# A helical minibinder on the strands of RuvX

The surface covered by this binder is largely a set of β-strands on the Holliday junction resolvase RuvX from Mycoplasmopsis. Small and nonpolar side chains form its floor, and polar and charged groups line its edges. The binder, a 75-residue miniprotein, lays its first helix across these strands.

Target sequence: MRKLALDIGAASCGFAITDEQEIISSSLINLKFPENDFERIYEQIKIYLSEYKIDGLVIGYPLKIDGSKSSTTLMVEEVTERIKEIFNLPILFVNEQYSTKKAHWSND

Starting binder: MKRRIRTYYILYYYLFEQAGSGARVYRNALNYLRNVLQQIPDDDDDDDDDEKFREFQERFQQFLQRLLQQQQQQQ

Backbone model:
């Protein structure tokens, strides 16, 4: 079974998916939608669930460099709660701070 | 383009956390992706994103294939 990744923004959401063995990943789309129209994300997840055998979601978690939450972080948390209500799937957060050269750790 | 590459980063970070003893390949992939993301302007809005993204995908896939081959040769 595959994992589906989401990078949630206010007007777009990036999607990527693993192979069946979870060894490599492929980009799917960058879905664009009117600001805060998050129903478009839920509809797209339904489409991928019908096309692929997905057993979990991996969602980017956009903390600030100092580890504190931003308004984007809070938006992602709210959208994720809706996703949990609609889809009974395991969800894992991945800290997006590591997308920079200096990873943010508690002892950085 | 930056969001599409960051979505790759999210998945490879997940794979890194699951990999246990095999994590070196995913750590190198994450370092590669991090370096690419730093080179992309924050206001990347350009119409050529699909072609630039395909070029990125080809280079990244070649990089991954080299890492996987090197790992196999260390046996």
């Amino acid at each position: 079974m595959r994992k589906l990744a989401l990078d949630i923004g206010a007007a777009s959401c990036g999607f990527a998916i693993t192979d069946e063995q979870e060894i490599i990943s492929s980009s799917l789309i960058n879905l664009k939608f009117p600001e805060n129209d998050f129903e478009r994300i839920y509809e797209q997840i339904k489409i991928y669930l019908s096309e692929y055998k997905i057993d979990g979601l991996v969602i980017g978690y956009p903390l600030k460099i100092d580890g504190s939450k931003s308004s984007t972080t809070l938006m992602v948390e709210e959208v994720t709660e809706r996703i949990k209500e609609i889809f009974n799937l395991p969800i894992l957060f991945v800290n997006e701070q590591y997308s920079t050269k200096k990873a943010h750790w508690s002892n950085d | 383009m930056k969001r599409r590459i960051r979505t790759y980063y999210i998945l490879y970070y997940y794979l890194f956390e699951q990999a246990g003893s095999g994590a070196r390949v995913y750590r190198n992939a994450l370092n590669y992706l991090r370096n690419v993301l730093q080179q992309i302007p924050d206001d990347d809005d350009d119409d050529d994103d699909d072609e630039k993204f395909r070029e990125f995908q080809e280079r990244f896939q070649q990089f991954l294939q080299r890492l996987l081959q090197q790992q196999q040769q260390q046996q």

Every structure and effect on binding described here is a computed estimate, and none has been measured. Each mutant is built on, and compared with, the best design so far, called the template. Position numbers refer to the binder.

## 1. Positions 6, 12 and 14

The mutations are R to K at position 6, Y to I at 12 and Y to D at 14. R6 forms salt bridges with target D7 and E96, Y12 hydrogen-bonds to the target backbone at S25, and Y14 lies against target K3, V58 and L92 while bonding to E22.

The predicted effect on binding is strongly negative. No reliable binding geometry emerges. Placing aspartate beside nonpolar residues and the acidic E22 may be costly, but the three mutations cannot be separated.

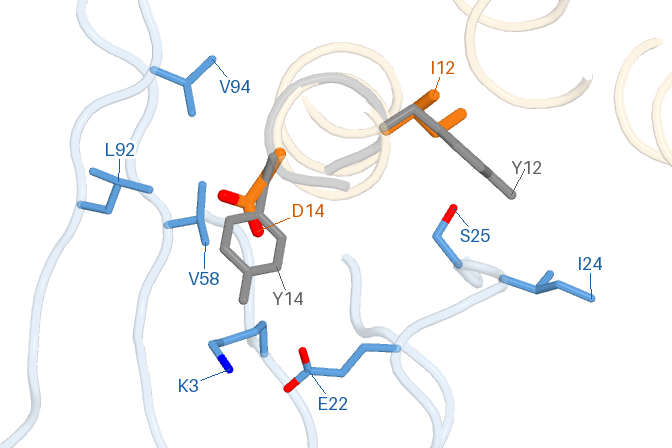
Y to D at 14 and Y to I at 12 near target K3, E22, S25 and V58, with old side chains gray, new ones orange and target residues blue. Throughout, dashed lines are the polar contacts of just the one model drawn; some don't hold up in repeat predictions, and the text doesn't count them.

## 2. Positions 6, 12 and 61

R to G at position 6 accompanies Y to M at 12 and Q to T at 61. R6 pairs with the target's two acids, Y12 rests on target I24 and S25, and Q61 grazes S25.

This form is predicted to grip the target less tightly. G6 and M12 keep only faint contacts, and T61 has no lasting one. The lost tyrosine hydrogen bond may matter, as may glycine's tendency to loosen a helix.

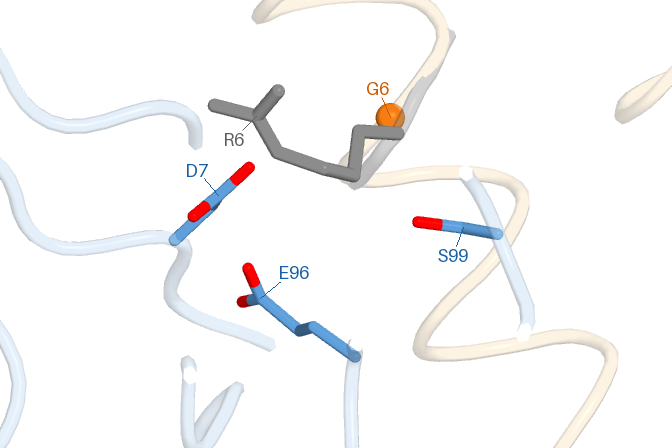
R to G at 6, with target D7, E96 and S99.

## 3. Positions 3, 13 and 15

This mutant has R to Y at position 3, Y to R at 13 and L to F at 15. R3 lies along target S12 to G14 and N30, with a salt bridge to D7 and hydrogen bonds to S12 and the D7 backbone. Y13 touches target V94 and Y98, and L15 touches E22 and I24.

With these mutations, predicted affinity falls. Y3 only brushes the target, R13 keeps V94, and F15 spreads onto T18 and I23. The binder also shifts, suggesting that the new rings fit poorly in its original placement.

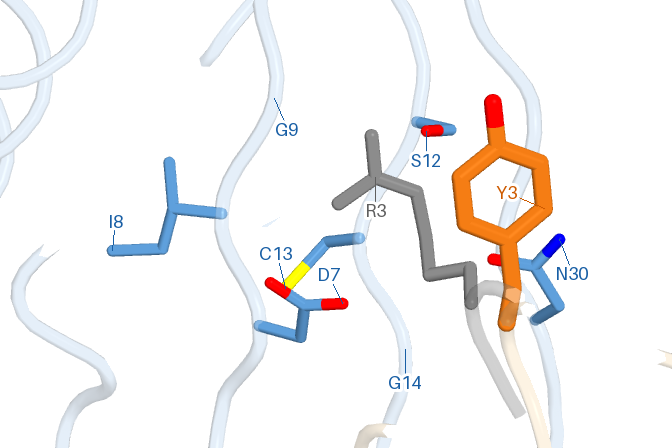
R to Y at 3, with target D7, S12, G14 and N30.

## 4. Positions 3 and 26

R to N at position 3 alters the arginine bonded to target D7 and S12. Y to H at 26 alters a second-helix residue that rests on target I23 and bonds to its backbone.

The pair makes for a worse binder in the model. N3 makes only glancing contacts, while H26 keeps the hydrogen bond but loses the packing. Either loss could be responsible.

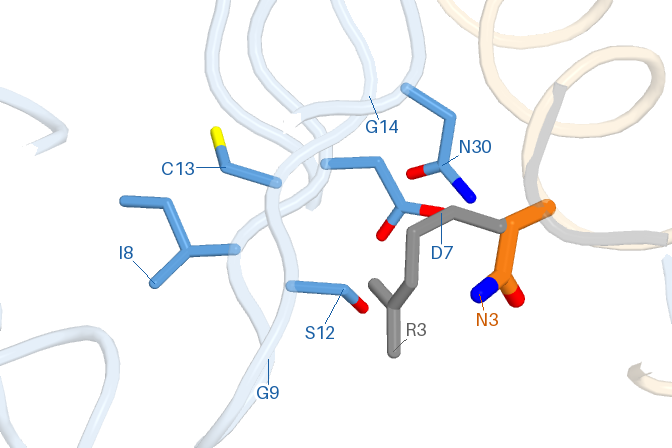
R to N at 3, with target D7, S12 and N30.

## 5. Positions 6 and 11

The mutations are R to I at position 6, which bridges to target D7 and E96, and L to A at 11, which sits on target A5, A16 to T18 and S25.

Against the template, the computed outcome is about flat. I6 packs against target D7 and Y98, and A11 scarcely reaches the floor. The salt bridges of R6 appear dispensable, though new packing could be masking losses.

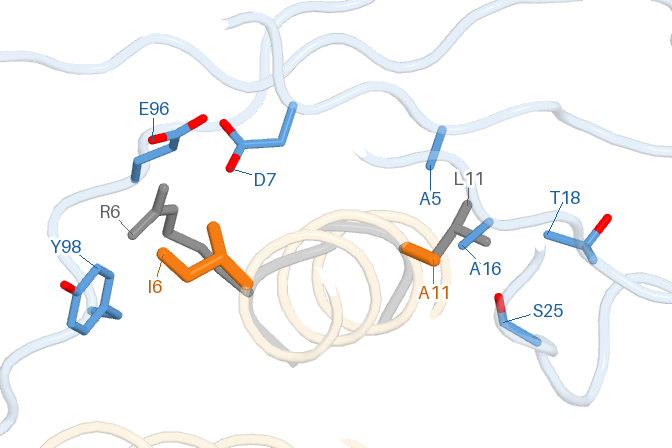
L to A at 11 and R to I at 6, with target A5, D7, A16 and Y98.

## 6. Positions 7 and 8

T to M at position 7 is paired with Y to L at 8. T7 fits against target A5 and G14 to A16. Y8 covers target S26 and S27 and bonds to the S27 backbone.

The modelled effect on binding is negative. M7 extends to target L6 and D7, L8 loses the hydrogen bond, and binder R3 and R4 give up some packing. A longer side chain may crowd the shallow floor, and leucine has no hydroxyl to offer the backbone.

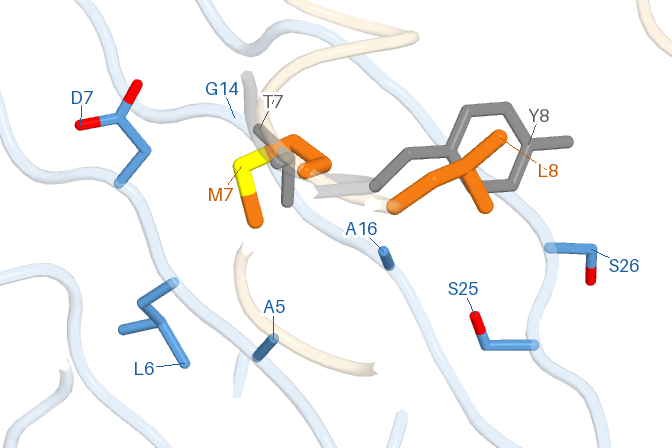
T to M at 7 and Y to L at 8, with target A5, D7, G14 and S26.

## 7. Positions 11 and 13

Here the mutations are L to M at position 11 and Y to T at 13. L11 occupies the floor around target A5 and A16, and Y13 leans on target V94 and Y98.

This form is expected to grip more tightly, and it becomes the template. M11 leaves A16 and reaches target K3 and L4, while T13 keeps only V94. Flexible, unbranched methionine may follow the strands better than leucine, although threonine could share the credit.

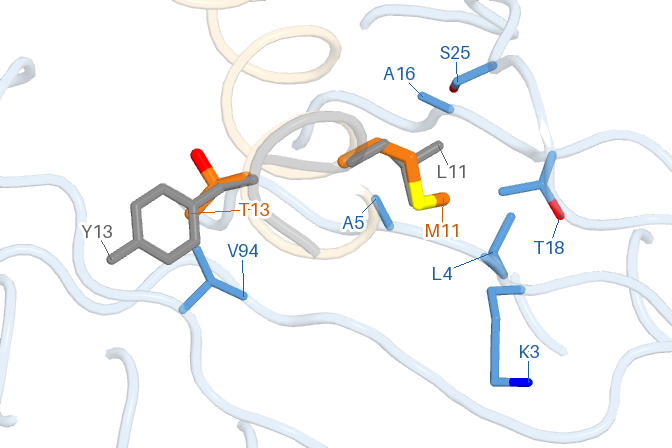
L to M at 11 and Y to T at 13, with target K3, L4, A5 and V94.

## 8. Positions 3, 34 and 48

This mutant combines R to Q at position 3, R to A at 34 and D to L at 48. R3 bonds to target D7 and S12, R34 grazes target Y98, and D48 has no regular partner.

Predicted affinity holds, and the template stays. Q3 lacks the salt bridge but hydrogen-bonds to target S12, N30 and the D7 backbone, while binder F16 and R27 pick up target W105. A neutral side chain can apparently serve at position 3.

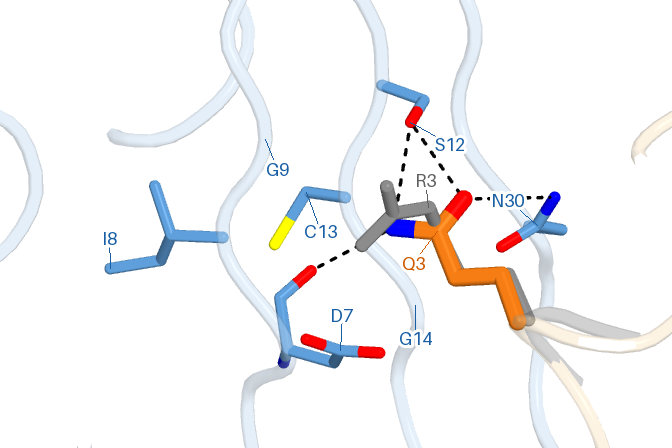
R to Q at 3, with target D7, S12 and N30.

## 9. Positions 9, 57 and 65

The mutations are Y to R at position 9, Q to D at 57 and Q to R at 65. Y9 lies on target Y98, Q57 brushes target S27, and Q65 has no stable contact.

Together they make for a much better predicted binder, which becomes the template. R9 forms a salt bridge with target E96, while D57 and R65 make no lasting contact. Binder R4 gains a hydrogen bond to target S27, Q61 gains one to the S25 backbone, and I10 settles on target V58. The benefit may come from this broader reseating, and no single mutation can claim it.

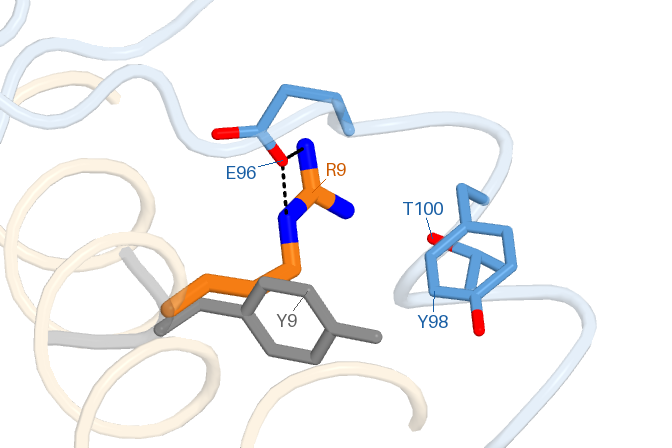
Y to R at 9, with target E96, Y98 and T100.

## 10. Positions 4 and 7

R to I at position 4 comes with T to Y at 7. R4 bonds to target S27 and the L28 backbone, and T7 nestles against target A5 and G14 to A16.

The computed outcome is sharply negative for binding. I4 loses steady contact, Y7 turns toward target D7 and N30, and binder R3 loses much of its packing. Isoleucine cannot replace arginine's hydrogen bonds, and tyrosine is probably too large for the space threonine occupies.

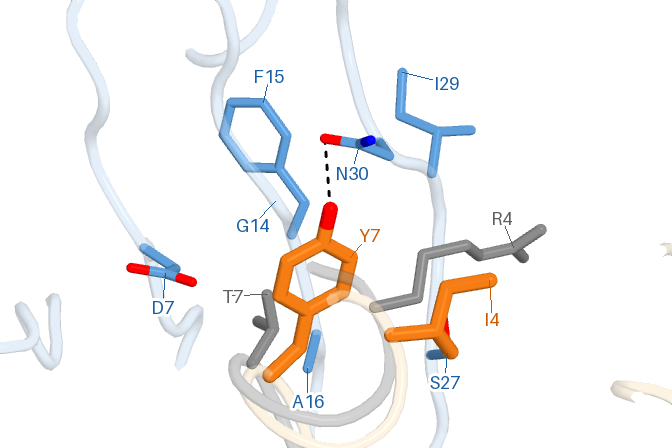
T to Y at 7 and R to I at 4, with target D7, G14, S27 and N30.

## 11. Positions 9 and 13

R to Y at position 9 restores the original residue in place of the partner of target E96. T to K at 13 replaces a residue resting on target V94.

The predicted effect is roughly neutral, so the template stays. Y9 returns to target Y98, and K13 keeps V94 while bonding to the N95 backbone. Either the R9 salt bridge contributes little, or the new contacts compensate for it.

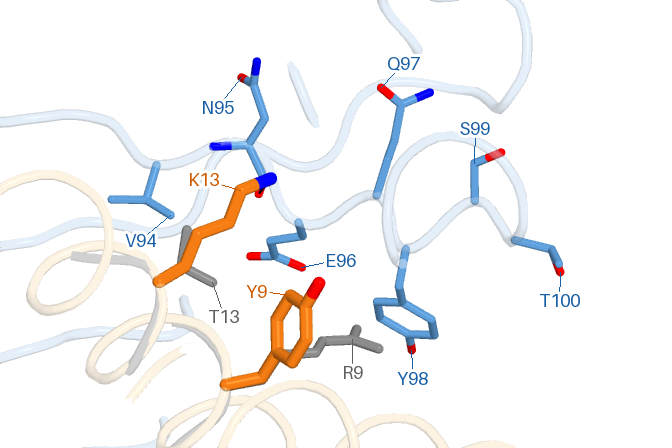
R to Y at 9 and T to K at 13, with target V94, N95, E96 and Y98.

## 12. Positions 4, 6 and 12

The mutations are R to I at position 4, R to S at 6 and Y to E at 12. R4 bonds to target S27 and L28, R6 pairs with target D7, and Y12 bonds to the target backbone at S25.

This form is predicted to grip far less tightly. The model finds no dependable placement for it. Removing two links to the same strand may be too much, and the added negative charge may suit this acid-edged surface poorly.

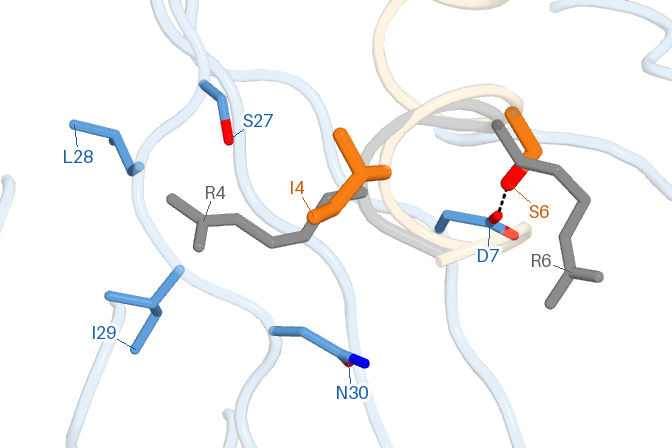
R to I at 4 and R to S at 6, with target D7, S27, L28 and N30.

## 13. Positions 31, 64 and 71

This mutant has N to R at position 31, L to V at 64 and Q to F at 71. N31 skims target N107, and the other two have no persistent target contact.

Predicted affinity rises, and the mutant becomes the template. Of the new residues, only V64 reaches the target, grazing I24. The contacts do not explain the gain.

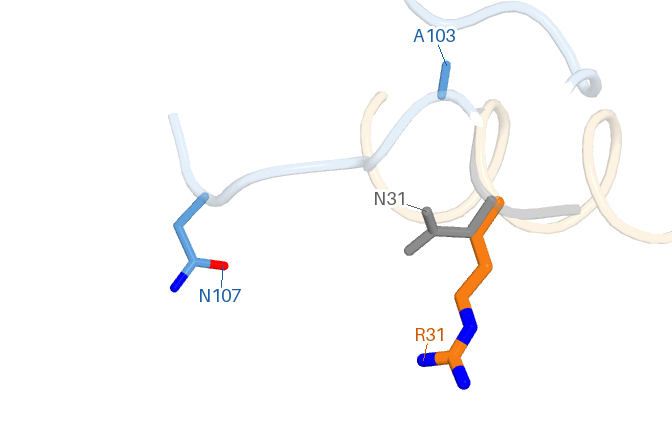
N to R at 31, with target A103 and N107.

## 14. Positions 3, 27 and 65

R to A at position 3 joins R to D at 27 and R to I at 65. R3 bonds to target D7 and S12, R27 brushes target D108, and R65 has no regular partner.

These make for an essentially unchanged binder in the model, and are not kept. A3 touches only target N30, and D27 and I65 make no steady contact. The elaborate network of R3 thus seems unnecessary in this template.

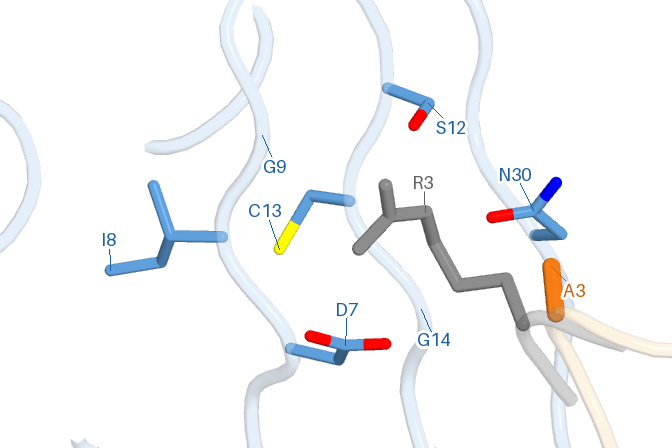
R to A at 3, with target D7, S12 and N30.

## 15. Positions 16, 36 and 47

The mutations are F to Y at position 16, V to A at 36 and D to A at 47. Only D47, in a loop, has a steady contact, hydrogen-bonding to target N30.

The computed outcome is about level with the template, which stays. Y16 and binder R27 meet target W105, while A47 lets go of N30. These peripheral contacts may be minor, or may cancel.

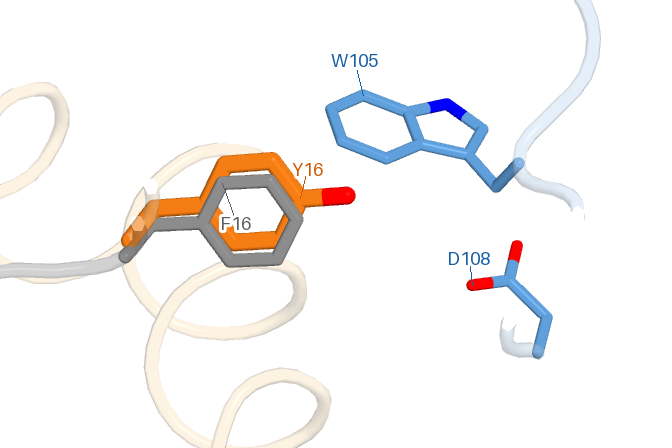
F to Y at 16, with target W105 and D108.

## 16. Positions 3, 11 and 27

This mutant carries R to K at position 3, M to R at 11 and R to Y at 27. R3 pairs with target D7, M11 covers target K3 to A5, I17, T18 and S25, and R27 grazes target D108.

The expected effect on binding is severely negative. No well-defined complex is predicted. Since positions 3 and 27 have tolerated other residues, suspicion falls on R11, which would bury a charge near target K3.

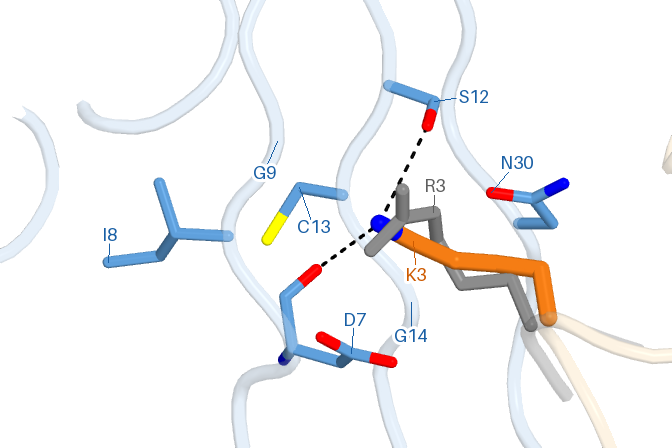
R to K at 3, with target D7, S12 and N30.

## 17. Positions 16, 18 and 47

F to Y at position 16 and D to A at 47 recur, now with Q to N at 18. D47 bonds to target N30, while F16 and Q18 lack stable contacts.

This form is predicted to grip about as tightly, and is not kept. Y16 again meets target W105 and the N30 bond is again lost, which suggests that this exchange matters little overall.

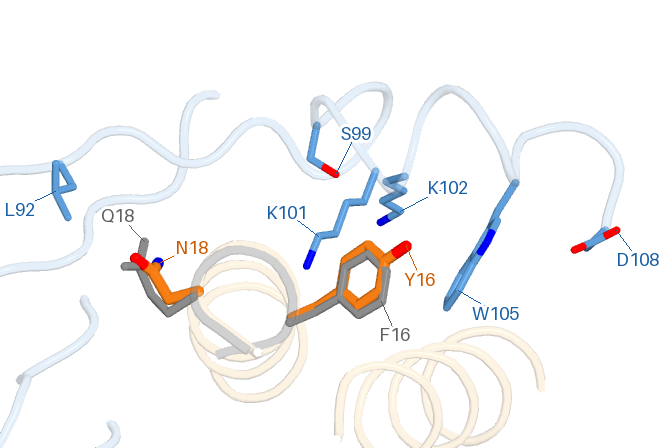
F to Y at 16 and Q to N at 18, with target K102, W105 and D108.

## 18. Positions 11 and 27

The mutations are M to F at position 11, on the floor around target A5 and I17, and R to K at 27, which skims target D108.

Predicted affinity falls steeply. F11 adds target A16 and V58 to its contacts, and K27 has no steady partner. However, binder R4 loses its hydrogen bonds to target S27 and L28, and I10 leaves V58. The rigid ring probably props the helix out of place, so touching more residues need not mean a better fit.

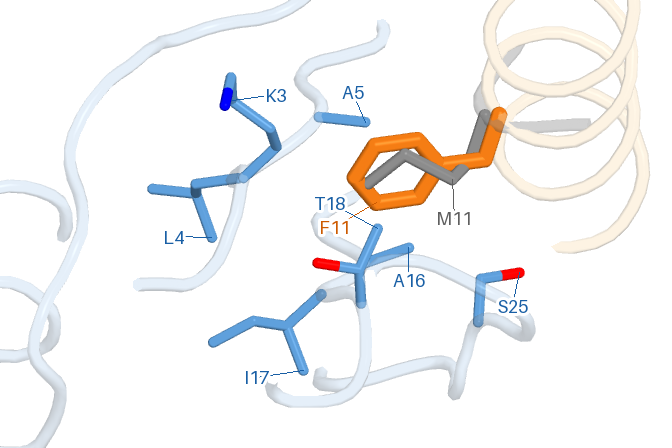
M to F at 11, with target K3, A5, A16, I17 and T18.

## What the target wants

The best design is mutant 13, predicted to bind far better than the start and with a confidently modelled interface. It carries R9, M11, T13, R31, D57, V64, R65 and F71.

Final binder: MKRRIRTYRIMYTYLFEQAGSGARVYRNALRYLRNVLQQIPDDDDDDDDDEKFREFDERFQQFVRRLLQQFQQQQ

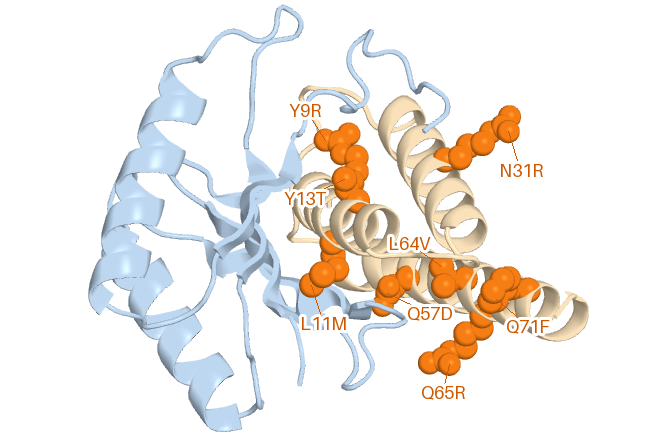
The final complex, with the target pale blue, the binder pale orange and side chains that differ from the start as orange spheres.

The predictions favor a first helix that sits close to the strands. That means a small residue such as threonine at position 7, over target G14 and A16, and a flexible nonpolar one such as methionine at 11. I10, never varied, covers target V58 and G60.

Around this core, the predictions favor side chains that hydrogen-bond to the target's edge. R4, Y8, Y12 and Y26 reach its backbone at L28, S27, S25 and I23, respectively, while Y14 combines packing with a bond to target E22. Every mutant that replaces one of these fares worse, though always with other mutations present.

Salt bridges from positions 3, 6 and 9 to target D7 and E96 appear more negotiable, with tolerance depending on the replacement and its neighbors. The predictions argue against bulk at 7, an aromatic ring or a positive charge at 11, and acids at 12 or 14.